# Fitting an antibody to the mixed surface of YgaC

A surface that mixes greasy and charged side chains poses an awkward problem: a binder gains by covering the greasy ones, but pays for every polar group it strips of water and leaves without a partner. Our site, on the uncharacterized protein YgaC from Escherichia coli O6:H1, is such a mixture.

Target sequence: MYLRPDEVARVLEKVGFTVDVVTQKAYGYRRGENYVYVNREARMGRTALVIHPTLKERSSTLAEPASDIKTCDHYQQFPLYLAGERHEHYGIPHGFSSRVALERYLNGLFGEAS

Starting antibody Fv: VH: QVQLQESGPGLVKPSETLSLTCTVSGFSFSGYSYHWVRQAPGKGLEWLGVIFSDGDTLYNTPFTSRLTISVDTSKNQFSLKLSSVTAADTAVYYCARGKNLSADHWGQGTLVTVSS VL: EIVLTQSPDFQSVTPKEKVTITCRASQSVLSILHWYQQKPDQSPKLLIKHANKLQSGIPSRFSGSGSGTDFTLTINSLEAEDAATYYCQQIVGNDPTFGQGTKLEIK

Here is the predicted structure of the unmutated complex.
């Protein structure tokens, strides 16, 4: 069972991300130049973490994404998905089953907070 | 400058429906959340519910069977209907607007009394 | 449901004193907690969002801190106009909820 959105956000705060925006669909978290979203609509073991599309290849060395993309008009720090009908913003979704696995992933992707 | 103003009857009979409208002026309606909050005399704030500009709603759990919030984006208005009221629903009712689910602008409030 | 418990419920304070109000959540609300001020016969006013981000136009004597379950609103050098009731609010749970309020009066 994947971590819920609030559990993902808790780990993000633990590793040094701070909340930037809160909407009904998303939490936006920032650490320096790094930005991630948490999909608040993820429920019952669905994917909650969404990373920037430019990180897709590096991220694939650390974890398998849940799908190729997740679109949402609330991901305003991320690029627009122009191939789609609505031209919404998008990122790469991931699900994690434990806080330890997520913390390891975030440290691997973004480096340890210092 | 954003202004919110509640309107509706100040007196409602028990078992009837309390109906209020909030008019939002001086700003675009889209991109925000729109809240109803009430305060019984001498008591604290009680969140009732929120409607988003796309029409999605979230209601405080005790009110889910009695509360309807709706929006008319063409008039920059959102409204509250609370059915089957009792004296316990007597309160000042506030409408509010927020970004990121924080309520950064509030109406002046309107007292609604539930009395025979 | 996430319950917010404020402390104290009421405090009589002297101008220029440092005042501390606490808010405890029954479960973690991350750093996503807001503080409101309500002066007598007025609408609430947002002071601080996301635990520590002071709203534009709010005097710098107000500050917020905390994360998880324990949060603090601090007023450095209280002024007479700060007599009001203060509420914390969380928006992380399914139902946004307010604390019960802390009333400050001037001695």
């Amino acid at each position: 069972m994947y971590l819920r959105p609030d559990e993902v956000a808790r780990v993000l705060e633990k590793v040094g991300f701070t909340v930037d925006v809160v909407t009904q669909k998303a939490y936006g978290y920032r650490r320096g130049e790094n930005y991630v979203y948490v999909n608040r609509e993820a429920r019952m073991g669905r994917t909650a973490l969404v990373i920037h599309p430019t990180l897709k290849e590096r991220s694939s060395t650390l974890a398998e994404p849940a799908s190729d993309i997740k679109t949402c008009d609330h991901y305003q720090q991320f690029p627009l998905y122009l191939a789609g009908e609505r031209h919404e913003h998008y990122g790469i979704p991931h699900g994690f089953s434990s806080r330890v696995a997520l913390e390891r992933y975030l440290n691997g992707l973004f480096g340890e907070a210092s | 400058q954003v202004q919110l103003q509640e309107s509706g009857p100040g007196l409602v009979k028990p078992s009837e429906t309390l109906s209020l409208t909030c008019t939002v002026s001086g700003f675009s309606f889209s991109g925000y959340s729109y809240h109803w909050v009430r305060q019984a005399p001498g008591k604290g704030l009680e969140w009732l519910g929120v409607i988003f500009s796309d029409g999605d709603t979230l209601y405080n759990t005790p009110f889910t069977s009695r509360l309807t919030i709706s929006v008319d984006t063409s008039k920059n208005q959102f409204s509250l209907k609370l059915s089957s009221v009792t004296a316990a629903d007597t309160a000042v009712y506030y409408c509010a607007r927020g970004k990121n689910l924080s309520a950064d602008h509030w109406g002046q409030g309107t007292l609604v009394t539930v009395s025979s | 449901e996430i319950v917010l418990t404020q402390s104290p419920d009421f405090q009589s304070v002297t101008p220029k004193e440092k005042v501390t109000i606490t808010c405890r959540a029954s479960q973690s609300v991350l750093s996503i907690l807001h503080w409101y001020q309500q002066k007598p016969d007025q609408s609430p006013k947002l002071l601080i969002k996301h635990a520590n981000k002071l709203q534009s136009g709010i005097p710098s004597r107000f500050s917020g801190s905390g994360s998880g379950t324990d949060f603090t609103l601090t007023i450095n050098s209280l002024e007479a106009e700060d007599a009001a009731t203060y509420y914390c609010q969380q928006i992380v749970g399914n139902d946004p909820t307010f604390g019960q309020g802390t009333k400050l009066e001037i001695k």

Binder residues are marked HC (heavy chain) or LC (light chain) and numbered sequentially along each chain. Each design makes swaps in the best one so far, the parent sequence. All structures and binding effects here are computed rather than measured.

## HC S30T/F52Y/K99Y

These swaps add a methyl in CDR-H1, a hydroxyl in CDR-H2 and an aromatic ring in CDR-H3. The starting antibody has no reliable placement on YgaC, so the old contacts are unknown. Does this design outperform the parent sequence?

Prediction: No, it probably underperforms. Its placement is also uncertain, leaving no contacts to explain the result. The parent stays.

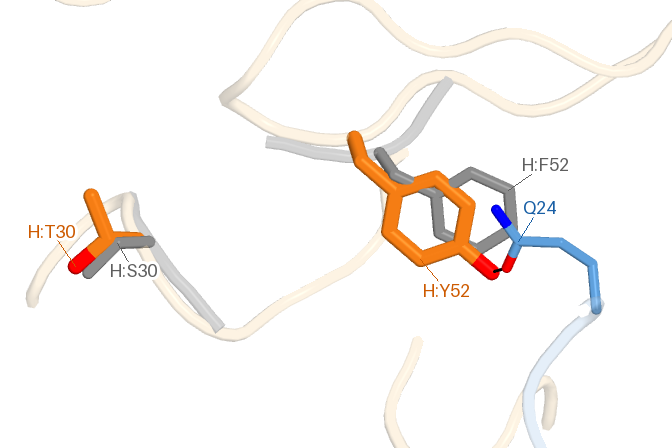
HC F52Y and S30T near target Q24, with the old binder laid onto the new pose, old side chains in gray, new ones in orange and target residues in blue. Throughout, dashed lines are the polar contacts of just the one model drawn; the text counts only contacts that most of the models share.

## LC G93S

In CDR-L3, serine replaces a glycine whose contacts are unknown. Is the swap likely to harm binding?

Prediction: Yes, probably, and it is dropped. No clear binding mode emerges. The loop may need glycine's backbone freedom, but that is a guess.

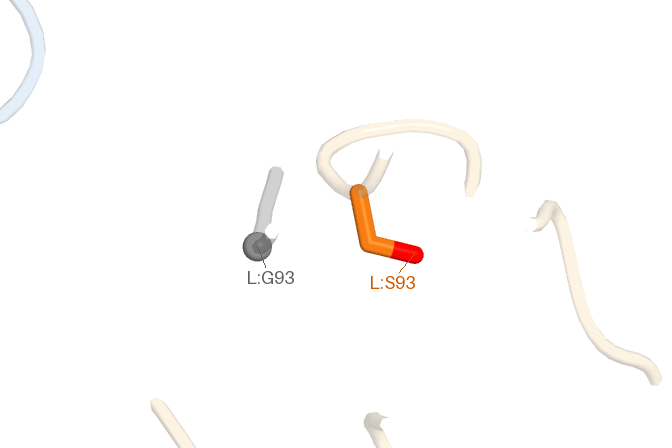
LC G93S, with no target residue close enough to draw.

## LC L30R

A CDR-L1 leucine, again without known partners, becomes a positively charged arginine. Does this bind better or worse than the parent sequence?

Prediction: Worse. The complex remains too uncertain to say why, and leucine stays.

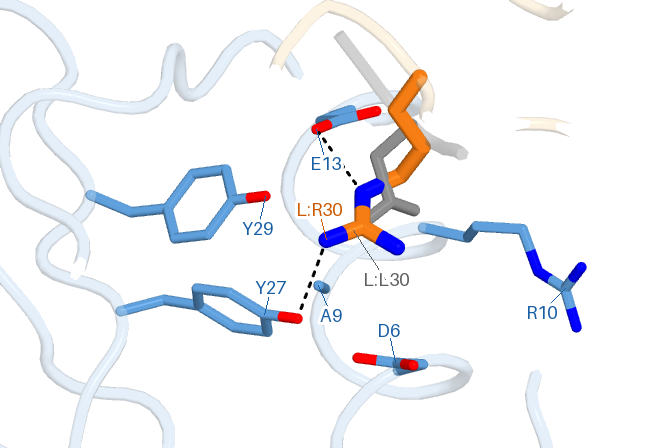
LC L30R with target D6, A9, R10, E13, Y27 and Y29.

## HC N100M

In CDR-H3, a polar asparagine with no established contacts gives way to flexible, nonpolar methionine. Is it correct to say that this outperforms the parent sequence?

Prediction: Yes, it does. The antibody now takes a definite position, with HC M100 against target T23. Nonpolar contact with this strand may help settle the loop. This design becomes the parent.

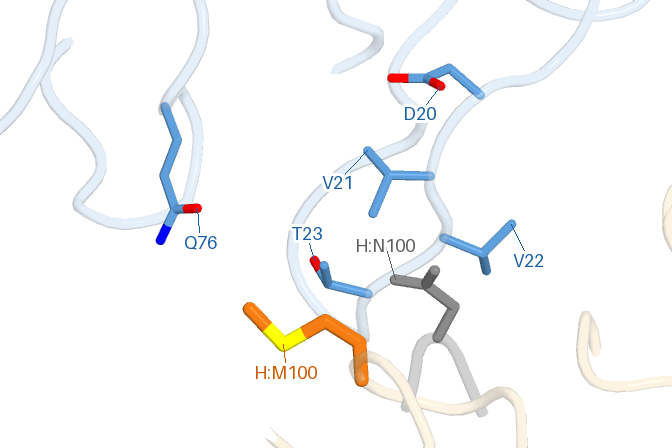
HC N100M with target D20, V21, V22, T23 and Q76.

## HC L101W

The next CDR-H3 residue, HC L101, rests on target V22 and T23. Is swapping it for tryptophan likely to be harmful?

Prediction: Yes, severely. The model no longer places the antibody with confidence. The large indole probably cannot fit where leucine meets the strand, so leucine is kept.

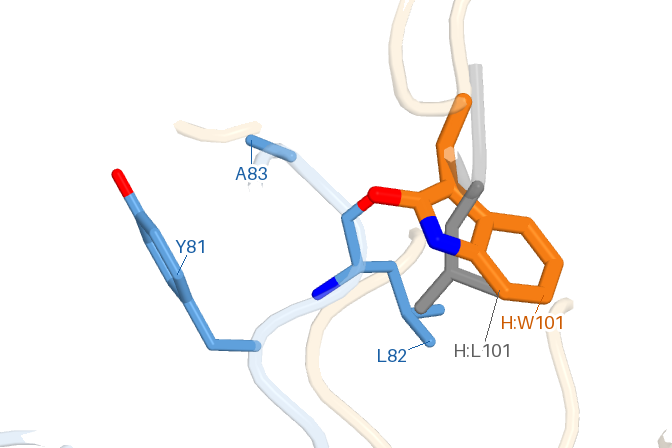
HC L101W with target Y81, L82 and A83, the old binder laid onto the new pose.

## LC I32F

LC I32, in CDR-L1, sits against a hydrophobic patch made of target V19, V22 and Y27. With phenylalanine here, does the antibody bind better or worse than the parent sequence?

Prediction: Far worse. The defined binding mode disappears, suggesting that a rigid ring suits this patch less well than a smaller, branched side chain. The parent is unchanged.

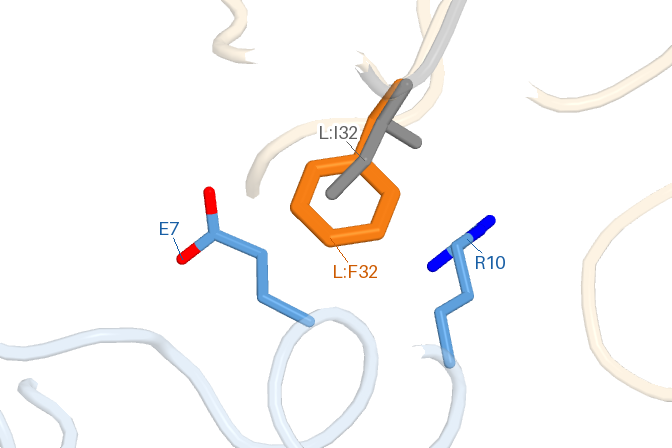
LC I32F with target E7 and R10, the old binder laid onto the new pose.

## HC K99Y/M100G with LC I32F

This design brings in two aromatic rings and removes the methionine side chain. In the parent sequence, HC K99 has no consistent partner, HC M100 touches target T23, and LC I32 covers target V19, V22 and Y27. Does the combination outperform the parent?

Prediction: Yes, and all three swaps carry forward. HC Y99 lies against target D20 and V21 and hydrogen-bonds to D20. HC G100 only grazes the strand, while LC F32 covers the same patch as isoleucine did.

The wider interface shifts too. HC F52 gains contact with target T23 and H74, and HC D56 forms a salt bridge with target K25. Meanwhile, LC L30 leaves target A9, and LC S31 loses a backbone hydrogen bond to target E13. Glycine may let the antibody reseat itself, but no single swap can take the credit.

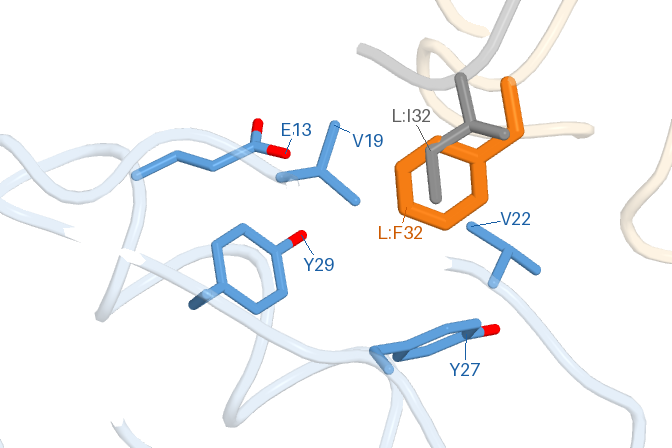
LC I32F with target E13, V19, V22, Y27 and Y29.

## HC D56Q

HC D56, in CDR-H2, pairs with target K25 and hydrogen-bonds to target H74, but also sits near the like charge of target D73. Is neutral glutamine likely to harm binding?

Prediction: Yes, by a large margin. No dependable pose remains. The salt bridge and aspartate's short reach apparently matter more than any repulsion, and aspartate stays.

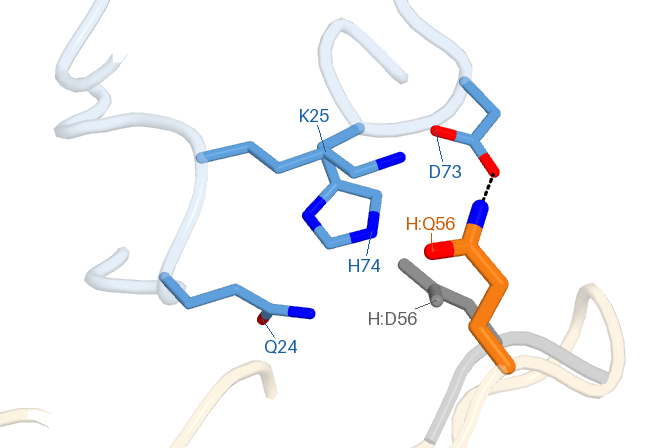
HC D56Q with target Q24, K25, D73 and H74.

## HC D56N with LC F32I/V92Y

Here HC D56, the partner of target K25 and H74, loses its charge but keeps its size. LC F32, on target V19, V22 and Y27, returns to isoleucine. LC V92 in CDR-L3, whose backbone hydrogen-bonds to target R40, becomes tyrosine. Is binding better or worse?

Prediction: Worse, so none of these swaps is kept. HC N56 only brushes target K25, D73 and H74, and LC I32 touches target V22 and Y27 but misses V19. LC Y92 retains the backbone bond, lies against target D6 and Y27, and hydrogen-bonds to D6.

Further contacts appear from HC D54, LC H50 and LC K53 to target H74, D20 and T18, respectively. The lost salt bridge may outweigh these gains, although the swaps cannot be judged separately.

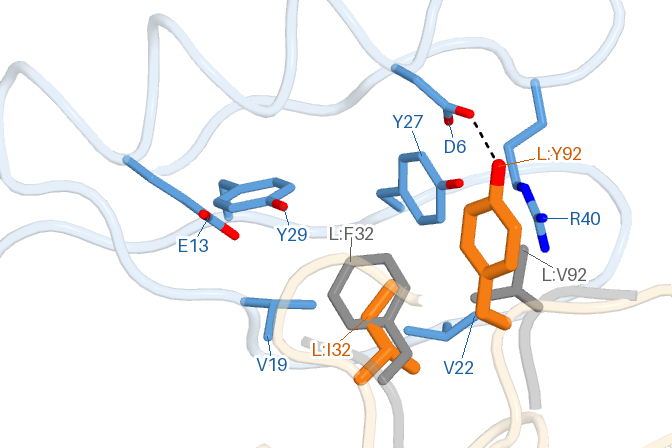
LC F32I/V92Y with target D6, E13, V19, V22, Y27, Y29 and R40.

## HC F52Y

The ring of HC F52, in CDR-H2, leans on target T23 and H74. Does tyrosine here outperform the parent sequence?

Prediction: Yes, and this becomes the new parent. HC Y52 preserves those contacts and adds packing and a hydrogen bond with target Q24, the likely source of the gain. The same swap was part of an earlier, probably weaker design, but with different companions and no settled pose.

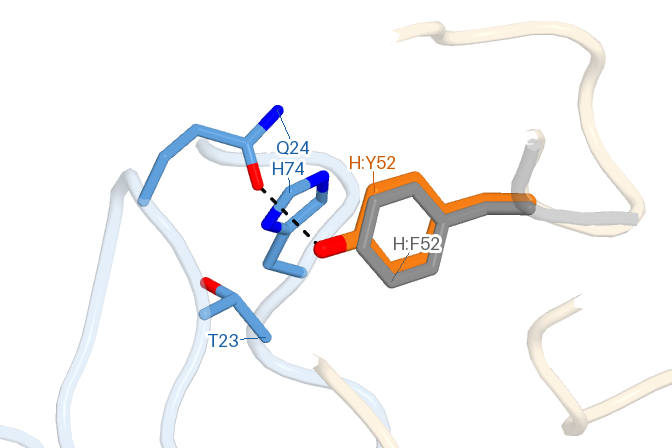
HC F52Y with target T23, Q24 and H74.

## LC K53S

LC K53, in CDR-L2, makes only glancing contact with target T18 and V19. Is shortening it to serine likely to be harmful?

Prediction: No, likely neutral. Serine finds no lasting partner, and LC L30 loses contact with target R10 at no evident cost. The lysine seems peripheral, and the parent stays as it is.

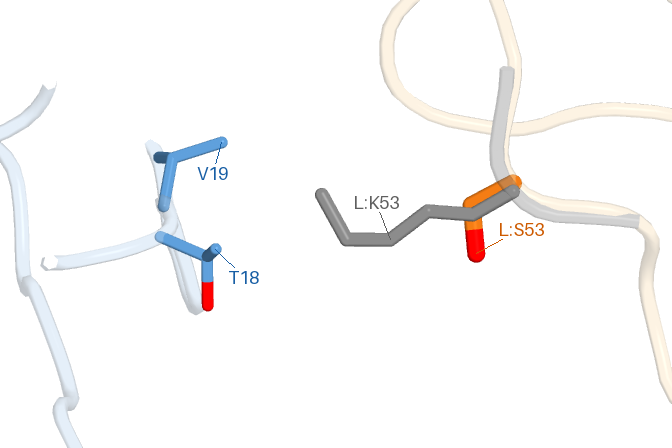
LC K53S with target T18 and V19.

## HC Y99V

In the current parent, HC Y99 lies against target D20 and V21 and hydrogen-bonds to target D20 and Q77. With valine in its place, does the antibody hold YgaC more or less tightly than the parent sequence?

Prediction: Less tightly. Valine keeps only the V21 contact, though LC F32 picks up target Y29. Lost reach could be responsible, or valine's branching close to the backbone may suit CDR-H3 poorly. Tyrosine stays.

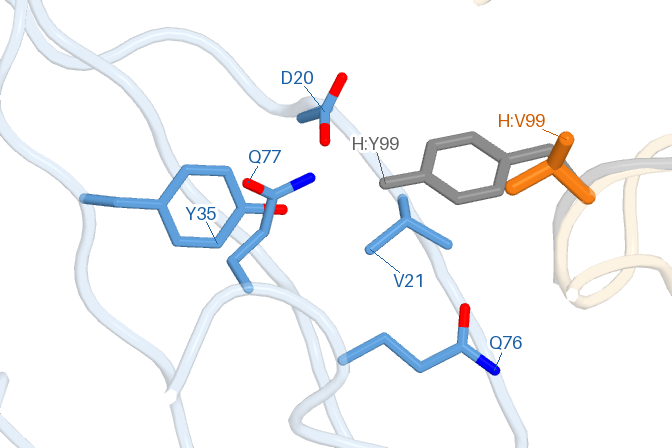
HC Y99V with target D20, V21, Y35, Q76 and Q77.

## HC Y99K

The same tyrosine, with its contacts to target D20, V21 and Q77, now reverts to the original lysine. Does this outperform the parent sequence?

Prediction: No, it is on par, and the parent is retained. Lysine merely skims target V21 and V22, so tyrosine's hydrogen bonds look dispensable, and their loss alone cannot explain valine's result. Perhaps the position prefers a longer side chain without β-branching, or lysine's charge compensates near acidic target D20.

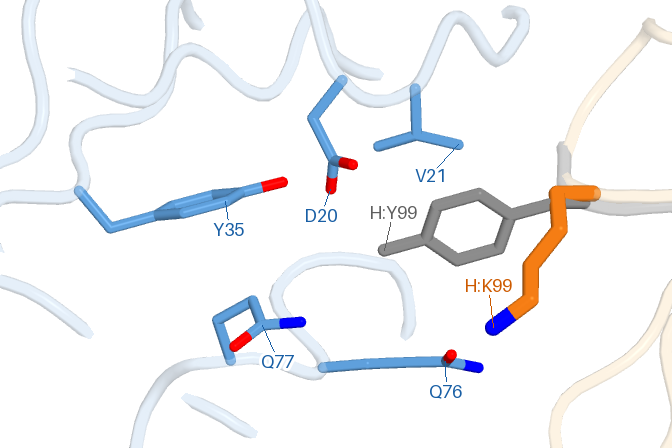
HC Y99K with target D20, V21, Y35, Q76 and Q77.

## LC I91L

LC I91, in CDR-L3, touches target V22. Is its isomer leucine likely to harm binding?

Prediction: No, likely neutral. Leucine reaches the same valine, and LC F32 gains contact with target Y29. Either aliphatic shape seems to serve, so the parent keeps isoleucine.

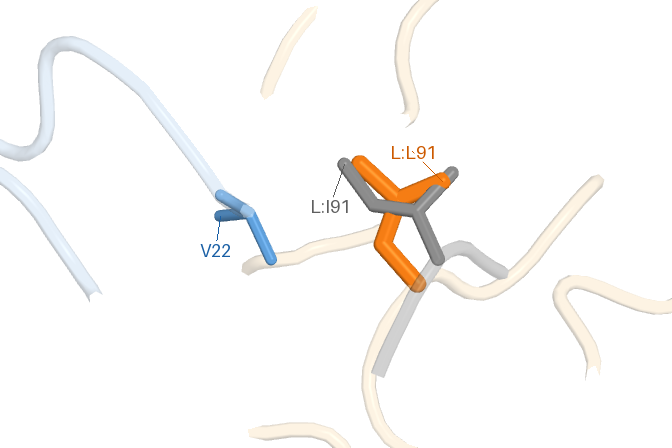
LC I91L with target V22.

## LC F32I

LC F32 covers target V19, V22 and Y27, and this time it returns to isoleucine with no other swap. Is binding better or worse than with the parent sequence?

Prediction: Better, and the swap is kept. Isoleucine touches the same residues, so the contacts alone do not explain the gain; a less crowded fit is plausible. Both single swaps at this position favor isoleucine, which suggests that the combined designs rose or fell through their other changes.

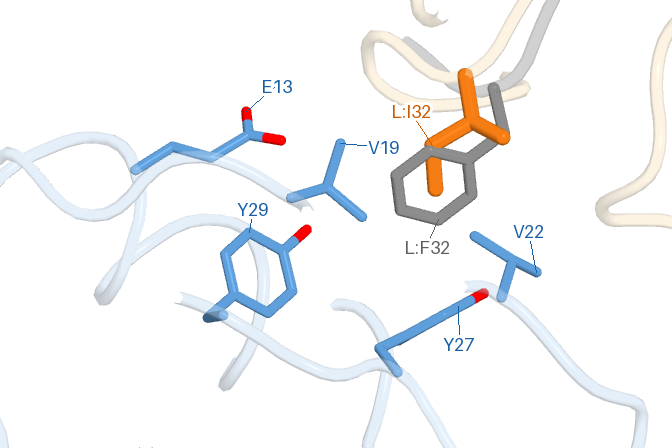
LC F32I with target E13, V19, V22, Y27 and Y29.

## What YgaC wants from a binder

The best design is HC F52Y/K99Y/N100G with the original light chain. It has a confidently modelled interface and is predicted to bind far better than the start.

Final sequence: VH: QVQLQESGPGLVKPSETLSLTCTVSGFSFSGYSYHWVRQAPGKGLEWLGVIYSDGDTLYNTPFTSRLTISVDTSKNQFSLKLSSVTAADTAVYYCARGYGLSADHWGQGTLVTVSS VL: EIVLTQSPDFQSVTPKEKVTITCRASQSVLSILHWYQQKPDQSPKLLIKHANKLQSGIPSRFSGSGSGTDFTLTINSLEAEDAATYYCQQIVGNDPTFGQGTKLEIK

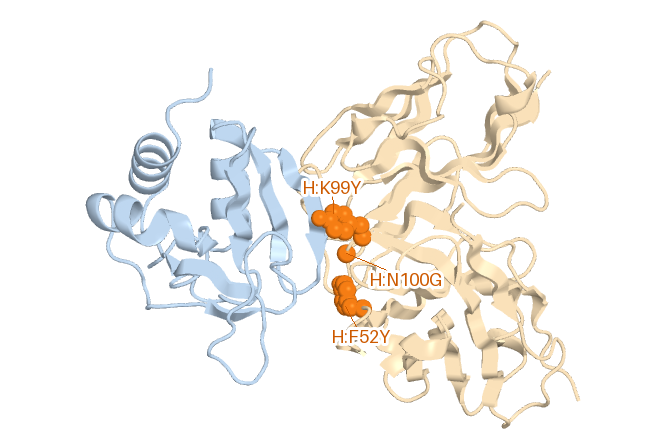
The final complex, with the target pale blue, the binder pale orange and the side chains that differ from the start as orange spheres.

The predictions favor medium-sized aliphatic side chains around target V22: leucine at HC 101, isoleucine at LC 32, and either at LC 91. Backbone hydrogen bonds from HC L101 to target V22 and from LC V92 to target R40 accompany this core, while LC L30 rests on target R10 and Y27.

On the polar side, they favor aspartate at HC 56, facing target K25 and H74, and tyrosine at HC 52, reaching target Q24. HC 99 accepts tyrosine or lysine. Methionine improves on asparagine at HC 100, while the final glycine is never tested alone.

The swaps to avoid, by these predictions, are aromatic bulk at HC 101 or LC 32, a neutral amide at HC 56, valine at HC 99 and, at least in the starting antibody, arginine at LC 30.